Mutations in a minibinder against Mesoterricola thioredoxin

The target was thioredoxin from Mesoterricola.

Target sequence: MSTPFPAVDDATFREAVASGTTLVDVWAPWCGACRTLGATLQQLAPALDPALKVVQLDSEANPATAAALGVLALPTLLLFRDGALVGRRVGALGRQGILAFVAGD

Starting binder sequence: GLSAEEAEIEIRRNAIRVSNELREARIRLGLSPEDFQELWERYVEDAEKLRAELRRSGRASPATIRREFERLRRRMERAGRRRARRARRRRQ

Here is the predicted structure of the unmutated complex.
Amino acid sequence: MSTPFPAVDDATFREAVASGTTLVDVWAPWCGACRTLGATLQQLAPALDPALKVVQLDSEANPATAAALGVLALPTLLLFRDGALVGRRVGALGRQGILAFVAGD
Amino acid sequence: GLSAEEAEIEIRRNAIRVSNELREARIRLGLSPEDFQELWERYVEDAEKLRAELRRSGRASPATIRREFERLRRRMERAGRRRARRARRRRQ
């Protein structure tokens, strides 16, 4: 069983995305599609670039950060590079969609 | 009323909840993944328009925000049901 990705919250989000490349999985406990996406991410972890950080943001528990990021729908993936948002993908994604997203396609 | 920050949070919380309700309704509505994707993209666009409208009004209460997003949800579900009926007829 792989280790869950680290969680971020309203207090730690900015530092978590400040350097390097970070994929943010925005989710909520009542969101079934979010759980499916999270499971797919866990299965993909060995195939992802080891330099890619993956973190999870519970939008129900952290509504201020979700609002600041402009999140309107779940699931949402965000890609940050050195603190700058460089990609956003709204909706469910399968394996290939996630790989394309993190690659910048 | 709500401060600008409070309103933004409340609006996005409602938008997020409705997005999930629509996704969970896909099976009940009988939509193919492709037809649902089109409905979903329309919802995201319309939710952003509603957000802008609610922010411009300056007087949106939590109850008003909830009510407007419920109206949007119902509109999207009606559009989804119509799309599903059309798709079913094409198969017959």

All structures and outcomes here were computed, not measured, and each effect reflects how a predicted interface was rated.

Trial 1. With A15→I + I16→V in the binder's first helix, computed binding went down relative to the starting design, which remained the reference. A15 had rested against target L72, while I16 had touched target W30, V71, L72 and L74 and made a backbone-to-backbone hydrogen bond with L72. The variant could not be placed reliably on the target. Two β-branched residues side by side may have suited the helix poorly, but their effects could not be separated.

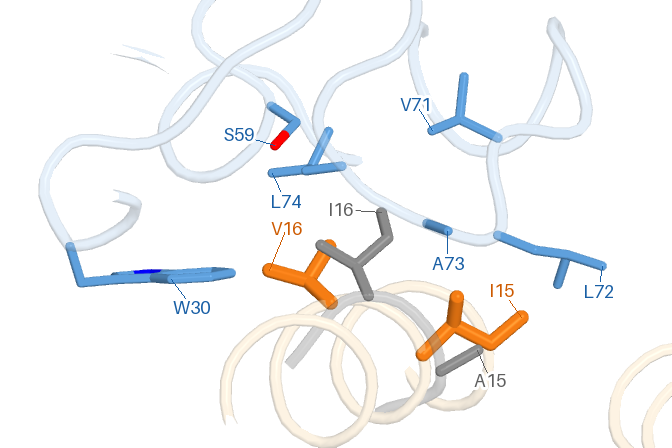
Binder A15→I + I16→V laid onto the reference pose near target W30 and V71 to L74, with old side chains gray, new ones orange and target residues blue. In every panel, a dashed line is a polar contact in that particular model; some don't hold up in repeat predictions, and the text doesn't count them.

Trial 2. E8→L + I16→K, both in the first helix, was disfavored by the calculation and dropped. E8 had only grazed target A67, whereas I16 had sat among the nonpolar side chains of target W30, V71, L72 and L74. No dependable pose emerged. The cost of burying a charged lysine there was a plausible cause, although neither mutation was tested alone.

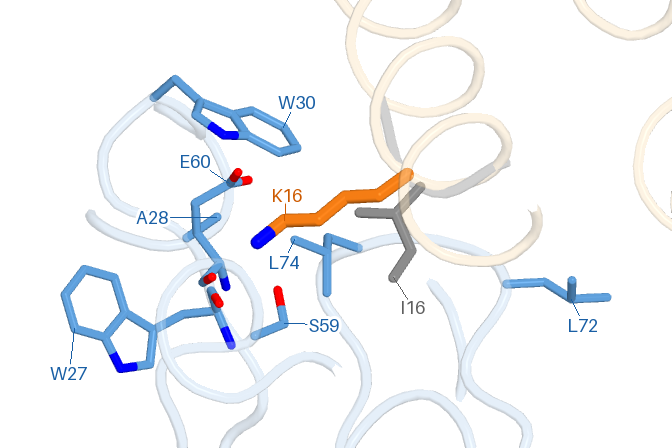
Binder I16→K laid onto the reference pose near target W30, S59, E60, L72 and L74.

Trial 3. R23→Y, further along the first helix, increased predicted affinity and became the new reference. Like the arginine, the tyrosine lay against target A33. Elsewhere, binder N20 gained a hydrogen bond to the backbone of target W30, and binder W40 reached target P75. An uncharged ring probably suited this nonpolar surface better than a flexible, charged side chain.

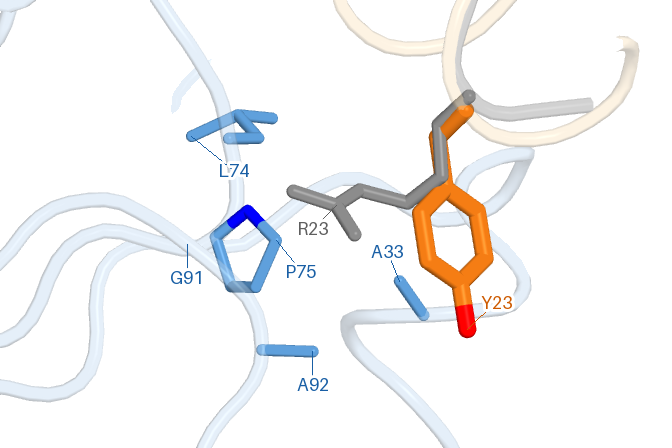
Binder R23→Y with target A33, L74, P75, G91 and A92.

Trial 4. I9→L + A15→Q was predicted to destabilize the complex greatly, and the reference stood. These first-helix residues had touched target A64 and L72, respectively, and the variant had no trustworthy pose. Position 15 had now been enlarged in two losing variants, hinting at limited room beside target L72, though the altered shape at position 9 could also have mattered.

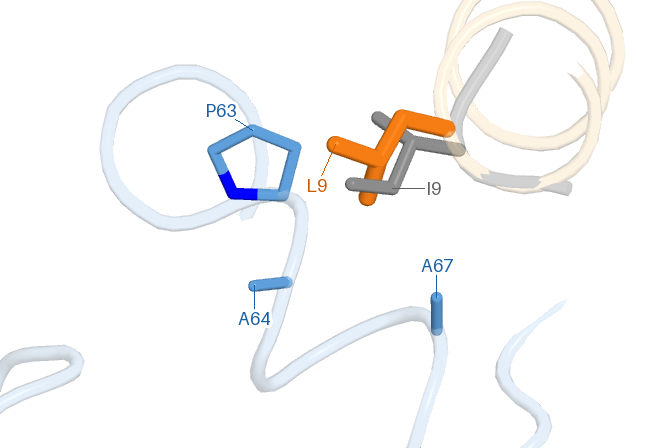
Binder I9→L laid onto the reference pose near target P63, A64 and A67.

Trial 5. R13→Y + N20→Y gave what was expected to be a much weaker binder and was discarded. In the reference, R13 had met target P63, and N20 had fitted against target W30 and C31 while hydrogen bonding to the W30 backbone. The variant's placement was uncertain. A tyrosine may have been too large for the asparagine's spot, but either new ring could have caused the loss.

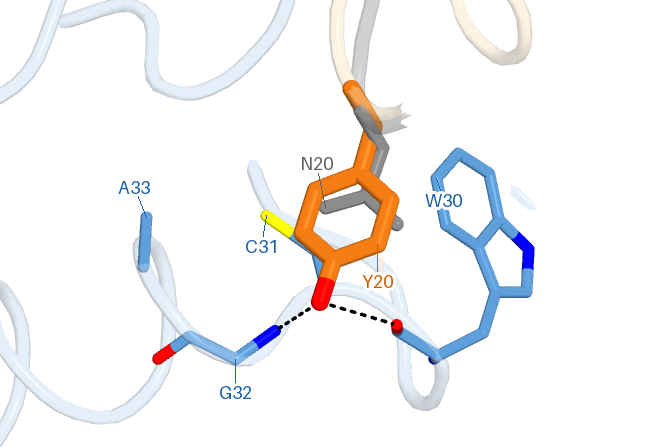
Binder N20→Y with target W30, C31, G32 and A33.

Trial 6. I16→L + Q92→R left computed binding about level, so neither mutation was kept. L16 retained the isoleucine's neighbors and added target A73, but lacked its backbone hydrogen bond to target L72. Binder R12 lost its hold on target G70, and binder R13 left target P63. Position 92, at the binder's C-terminus, made no lasting contact in either form. Leucine appeared to be an acceptable alternative at position 16.

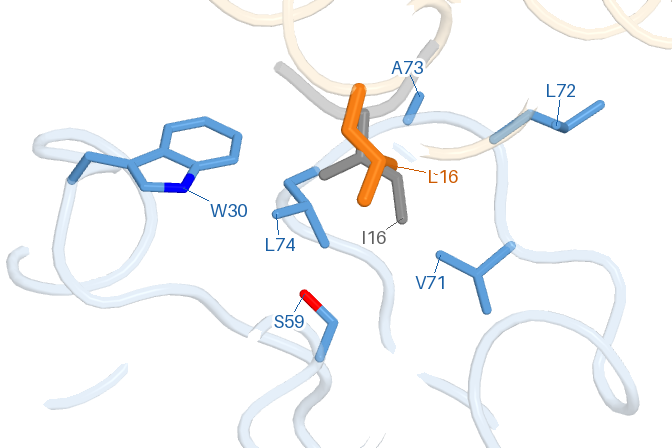
Binder I16→L with target W30, S59 and V71 to L74.

Trial 7. With I16→L + W40→L, predicted affinity increased sharply, and the pair entered the reference. L16 lay along target V71 to L74, giving up W30 and the backbone hydrogen bond. On the binder's second helix, W40 had spread across target A73, L74, P75, V90 and G91, whereas L40 touched only V90. Binder Y23 now reached target P75 and hydrogen bonded to the backbone of target A92, and binder R12 gained a hydrogen bond to the target A67 backbone. Since I16→L had brought no gain in trial 6, the likelier explanation was that removing the bulky tryptophan let Y23 settle into place.

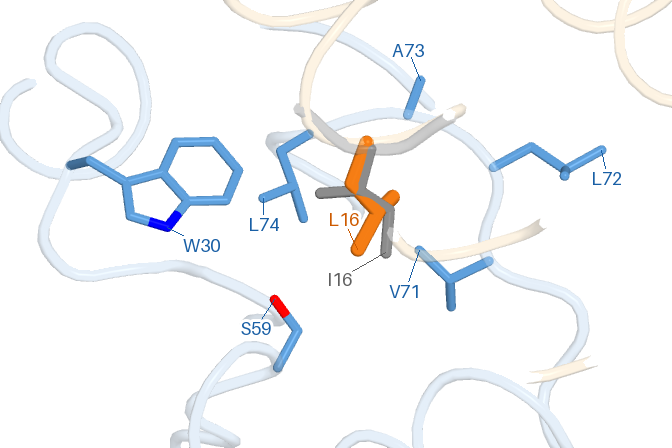
Binder I16→L with target W30, S59 and V71 to L74.

Trial 8. A47→V, in the second helix, lowered computed binding and was not retained. The valine pressed against target L72, which the alanine had only brushed, and binder E48 also met L72. However, binder Y23 lost target P75 and its hydrogen bond to target A92, and binder I9 lost target A64. The extra bulk seemed to shift the binder, trading better contacts elsewhere for local ones.

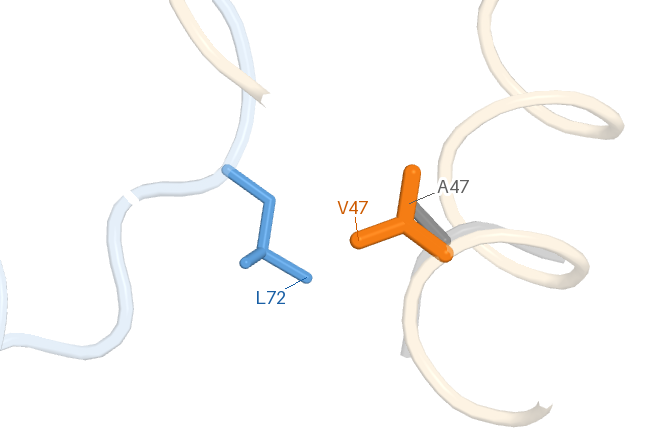
Binder A47→V beside target L72.

Trial 9. The calculation was essentially indifferent to G1→P + Y43→F, and the reference was unchanged. The binder's N-terminal residue had no persistent target contact as glycine or proline. At position 43 in the second helix, either ring just skimmed target L72, suggesting that the tyrosine hydroxyl contributed little.

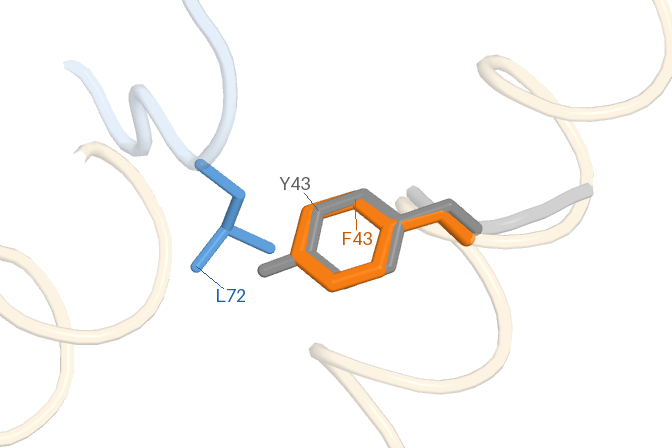
Binder Y43→F beside target L72.

Trial 10. Y43→R + A47→I was strongly disfavored by the calculation and set aside. R43 lost the tyrosine's light touch on target L72, while I47 leaned into that residue. Binder L16 gained target W30, but binder I9 left target A64, and binder R12 lost its hydrogen bonds to the backbone of target A67 and G70. As in trial 8, a larger residue at position 47 came with losses at a distance, although replacing the ring at position 43 may have added to the penalty.

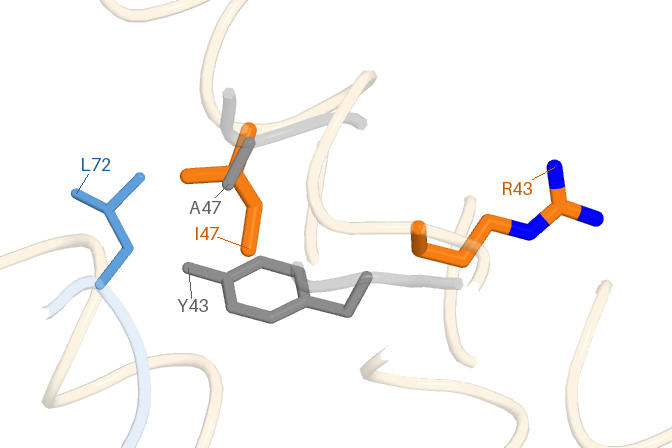
Binder Y43→R + A47→I beside target L72.

Trial 11. R12→M + R51→Q was predicted to stabilize the complex and was carried forward as the reference. R12 had touched target A67, G70 and L72, hydrogen bonding to the backbone of the first two. M12 instead lay against P63, A66 and A67 on a target helix, a nonpolar patch well matched to methionine. On the binder's second helix, Q51 reached target L72 where the arginine had made no regular contact, and binder E48 joined it. Either mutation, or both, could have supplied the gain.

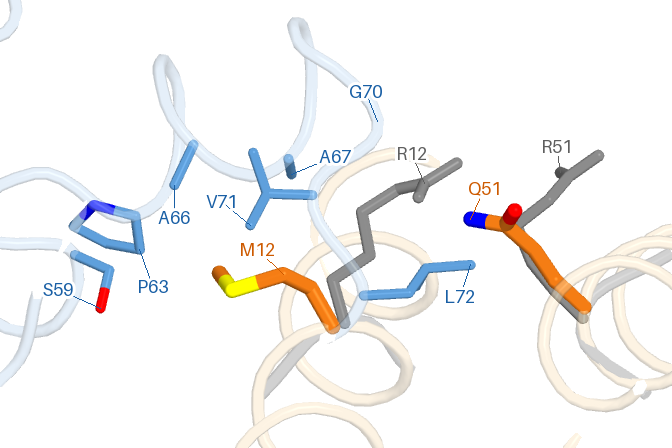
Binder R12→M + R51→Q with target P63, A66, A67, G70, V71 and L72.

Trial 12. L16→I, a return to the starting residue, made no appreciable difference to predicted affinity, and L16 stayed. The isoleucine covered the same target stretch, V71 to L74, and added W30. The near equivalence of the two isomers supported W40→L as the main source of the gain in trial 7.

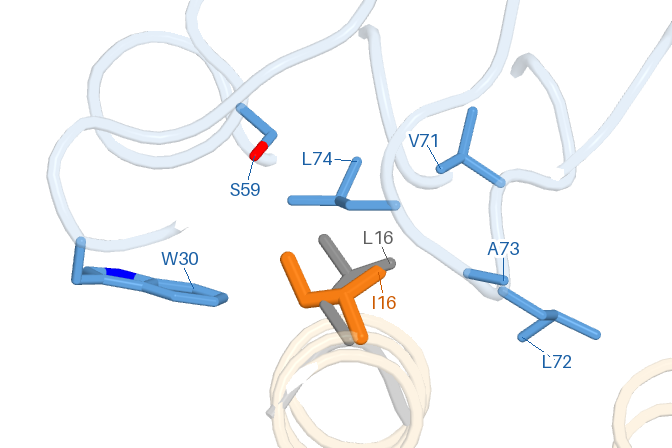
Binder L16→I with target W30, S59 and V71 to L74.

Trial 13. Computed binding held roughly steady with E8→I, which was not adopted. Both side chains made only glancing contact with target A67, so the hydrophobic one apparently had little to bury. This tolerance also pointed toward I16→K as the more damaging mutation in trial 2.

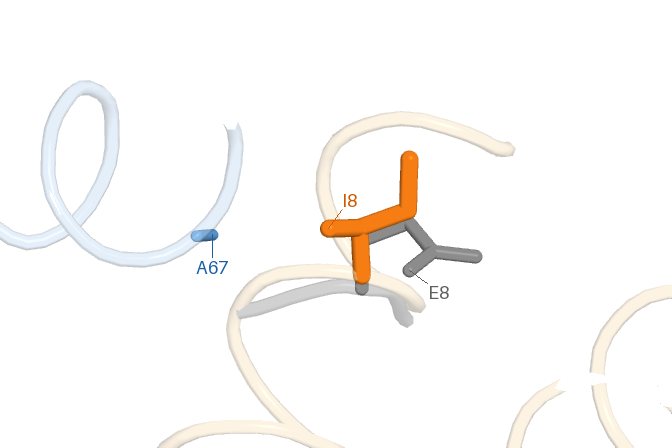
Binder E8→I beside target A67.

Trial 14. For Y43→T + Q51→H, predicted affinity decreased, and the reference was kept. Both second-helix positions lost touch with target L72, marginal though that contact had been for Y43, and binder Y23 slipped away from target A92. Thinner coverage of L72 may have explained the decline, but it could not be assigned to one mutation.

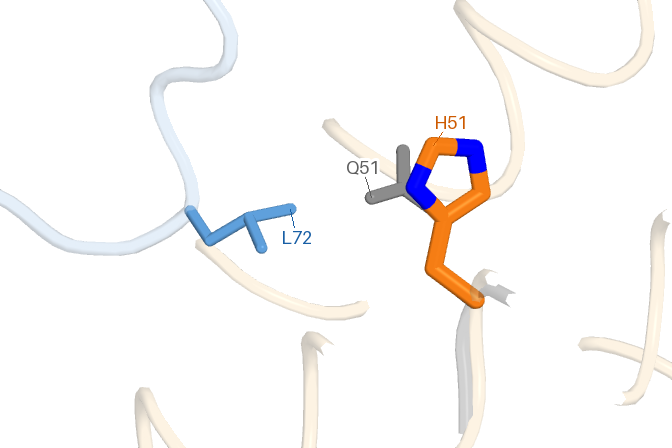
Binder Q51→H beside target L72.

Trial 15. A15→F + Y23→T sent computed binding far down and was rejected. F15 still touched target L72. Y23 had contacted target A33, P75, G91 and A92 and hydrogen bonded to the A92 backbone, whereas T23 merely brushed A33 and L74. New contacts from binder R17 to target W30 and binder N20 to target C31 did not compensate. Threonine was probably too short to replace the ring, and the phenylalanine may also have crowded L72.

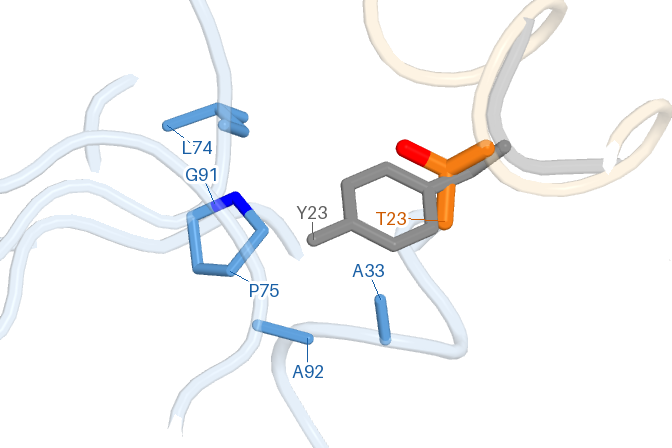
Binder Y23→T with target A33, L74, P75, G91 and A92.

Trial 16. The S19→M + Y23→N variant was expected to be a weaker binder and was not taken further. S19, in the first helix, had touched target A73 and hydrogen bonded to the backbone of target L74. M19 reached target W30, A73 and L74 but made no such bond. N23 held none of the tyrosine's contacts, and binder L16 lost target V71. Both missing backbone hydrogen bonds may have counted, and the result again fitted a need for a long ring at position 23.

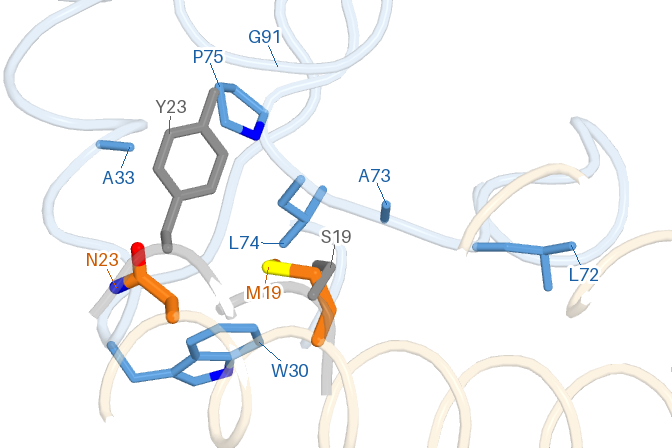
Binder S19→M + Y23→N with target W30, A33, L72 to P75 and G91.

Trial 17. R17→Y + Q37→H was neither favored nor disfavored by the calculation, leaving the reference in place. Position 17 grazed target W30 with either side chain. On the second helix, H37 gave up the glutamine's hydrogen bond to the target V90 backbone and kept only a faint contact, while binder R13 gained a hydrogen bond to the target E60 backbone. These changes either balanced out or mattered little.

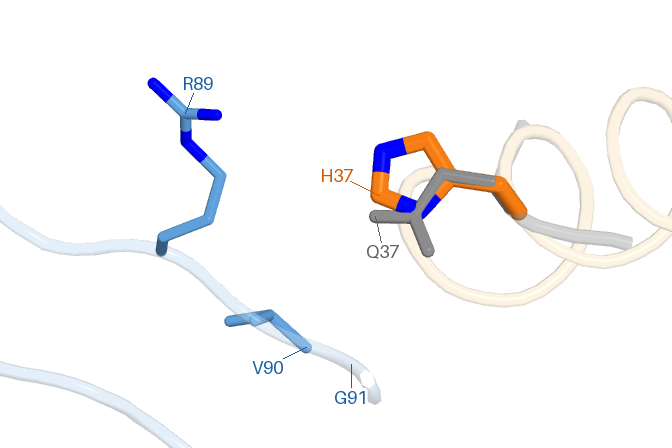
Binder Q37→H with target R89, V90 and G91.

Trial 18. Q37→D left predicted affinity about the same and was not kept. The shorter aspartate lost the hydrogen bond to the target V90 backbone and formed no stable contact in its place. That bond therefore appeared dispensable, perhaps because water could serve equally well at the edge of the interface.

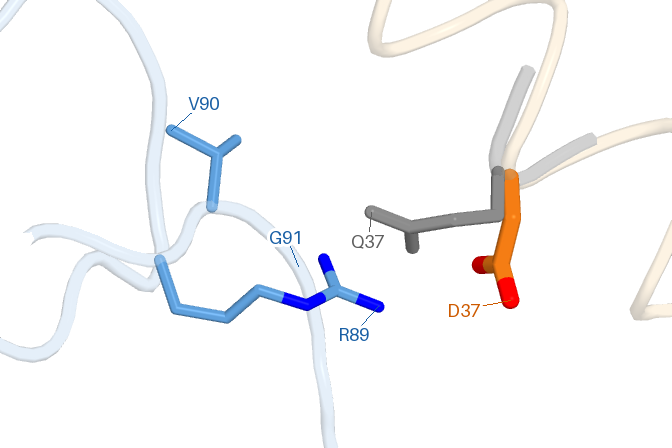
Binder Q37→D with target R89, V90 and G91.

The best design was the reference from trial 11, carrying R12→M + I16→L + R23→Y + W40→L + R51→Q. It had a confidently modelled interface and was expected to be a much stronger binder than the starting design.

Final binder sequence: GLSAEEAEIEIMRNALRVSNELYEARIRLGLSPEDFQELLERYVEDAEKLQAELRRSGRASPATIRREFERLRRRMERAGRRRARRARRRRQ

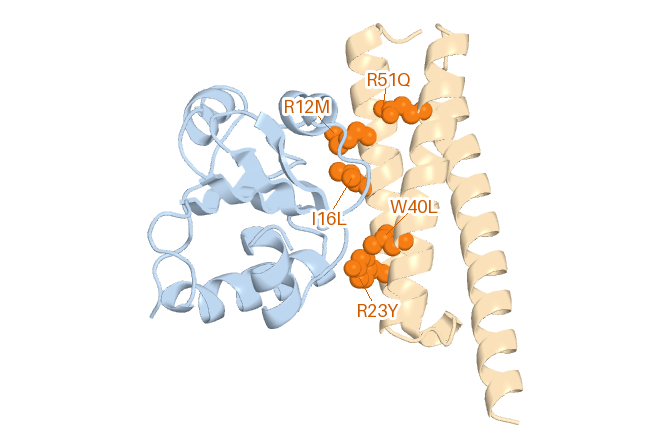
The whole final complex, with the target pale blue, the binder pale orange and side chains that differ from the start as orange spheres.

Overall, the predictions favored a closely fitted, mostly nonpolar face with a few hydrogen bonds to the target backbone. At its center, the target loop from V71 to L74 was well served by leucine or isoleucine at binder position 16, with S19 hydrogen bonding to L74 and N20 lying against target W30. Tyrosine was preferred at binder position 23, spanning target A33, P75, G91 and A92, along with leucine rather than tryptophan at position 40, beside target V90. Methionine at binder position 12, on the target's P63, A66 and A67 patch, and glutamine at position 51, beside target L72, were favored as a pair. Binder positions 1, 8, 17, 37 and 92 tolerated the substitutions seen in the neutral trials.

The predictions argued against enlarging binder A47, since more contact with target L72 did not in itself improve computed binding. With less certainty, because the mutations came in pairs, they also argued against enlarging binder A15, placing valine or lysine at position 16, putting bulky side chains at position 19 or 20, and removing the aromatic ring at position 23 or 43.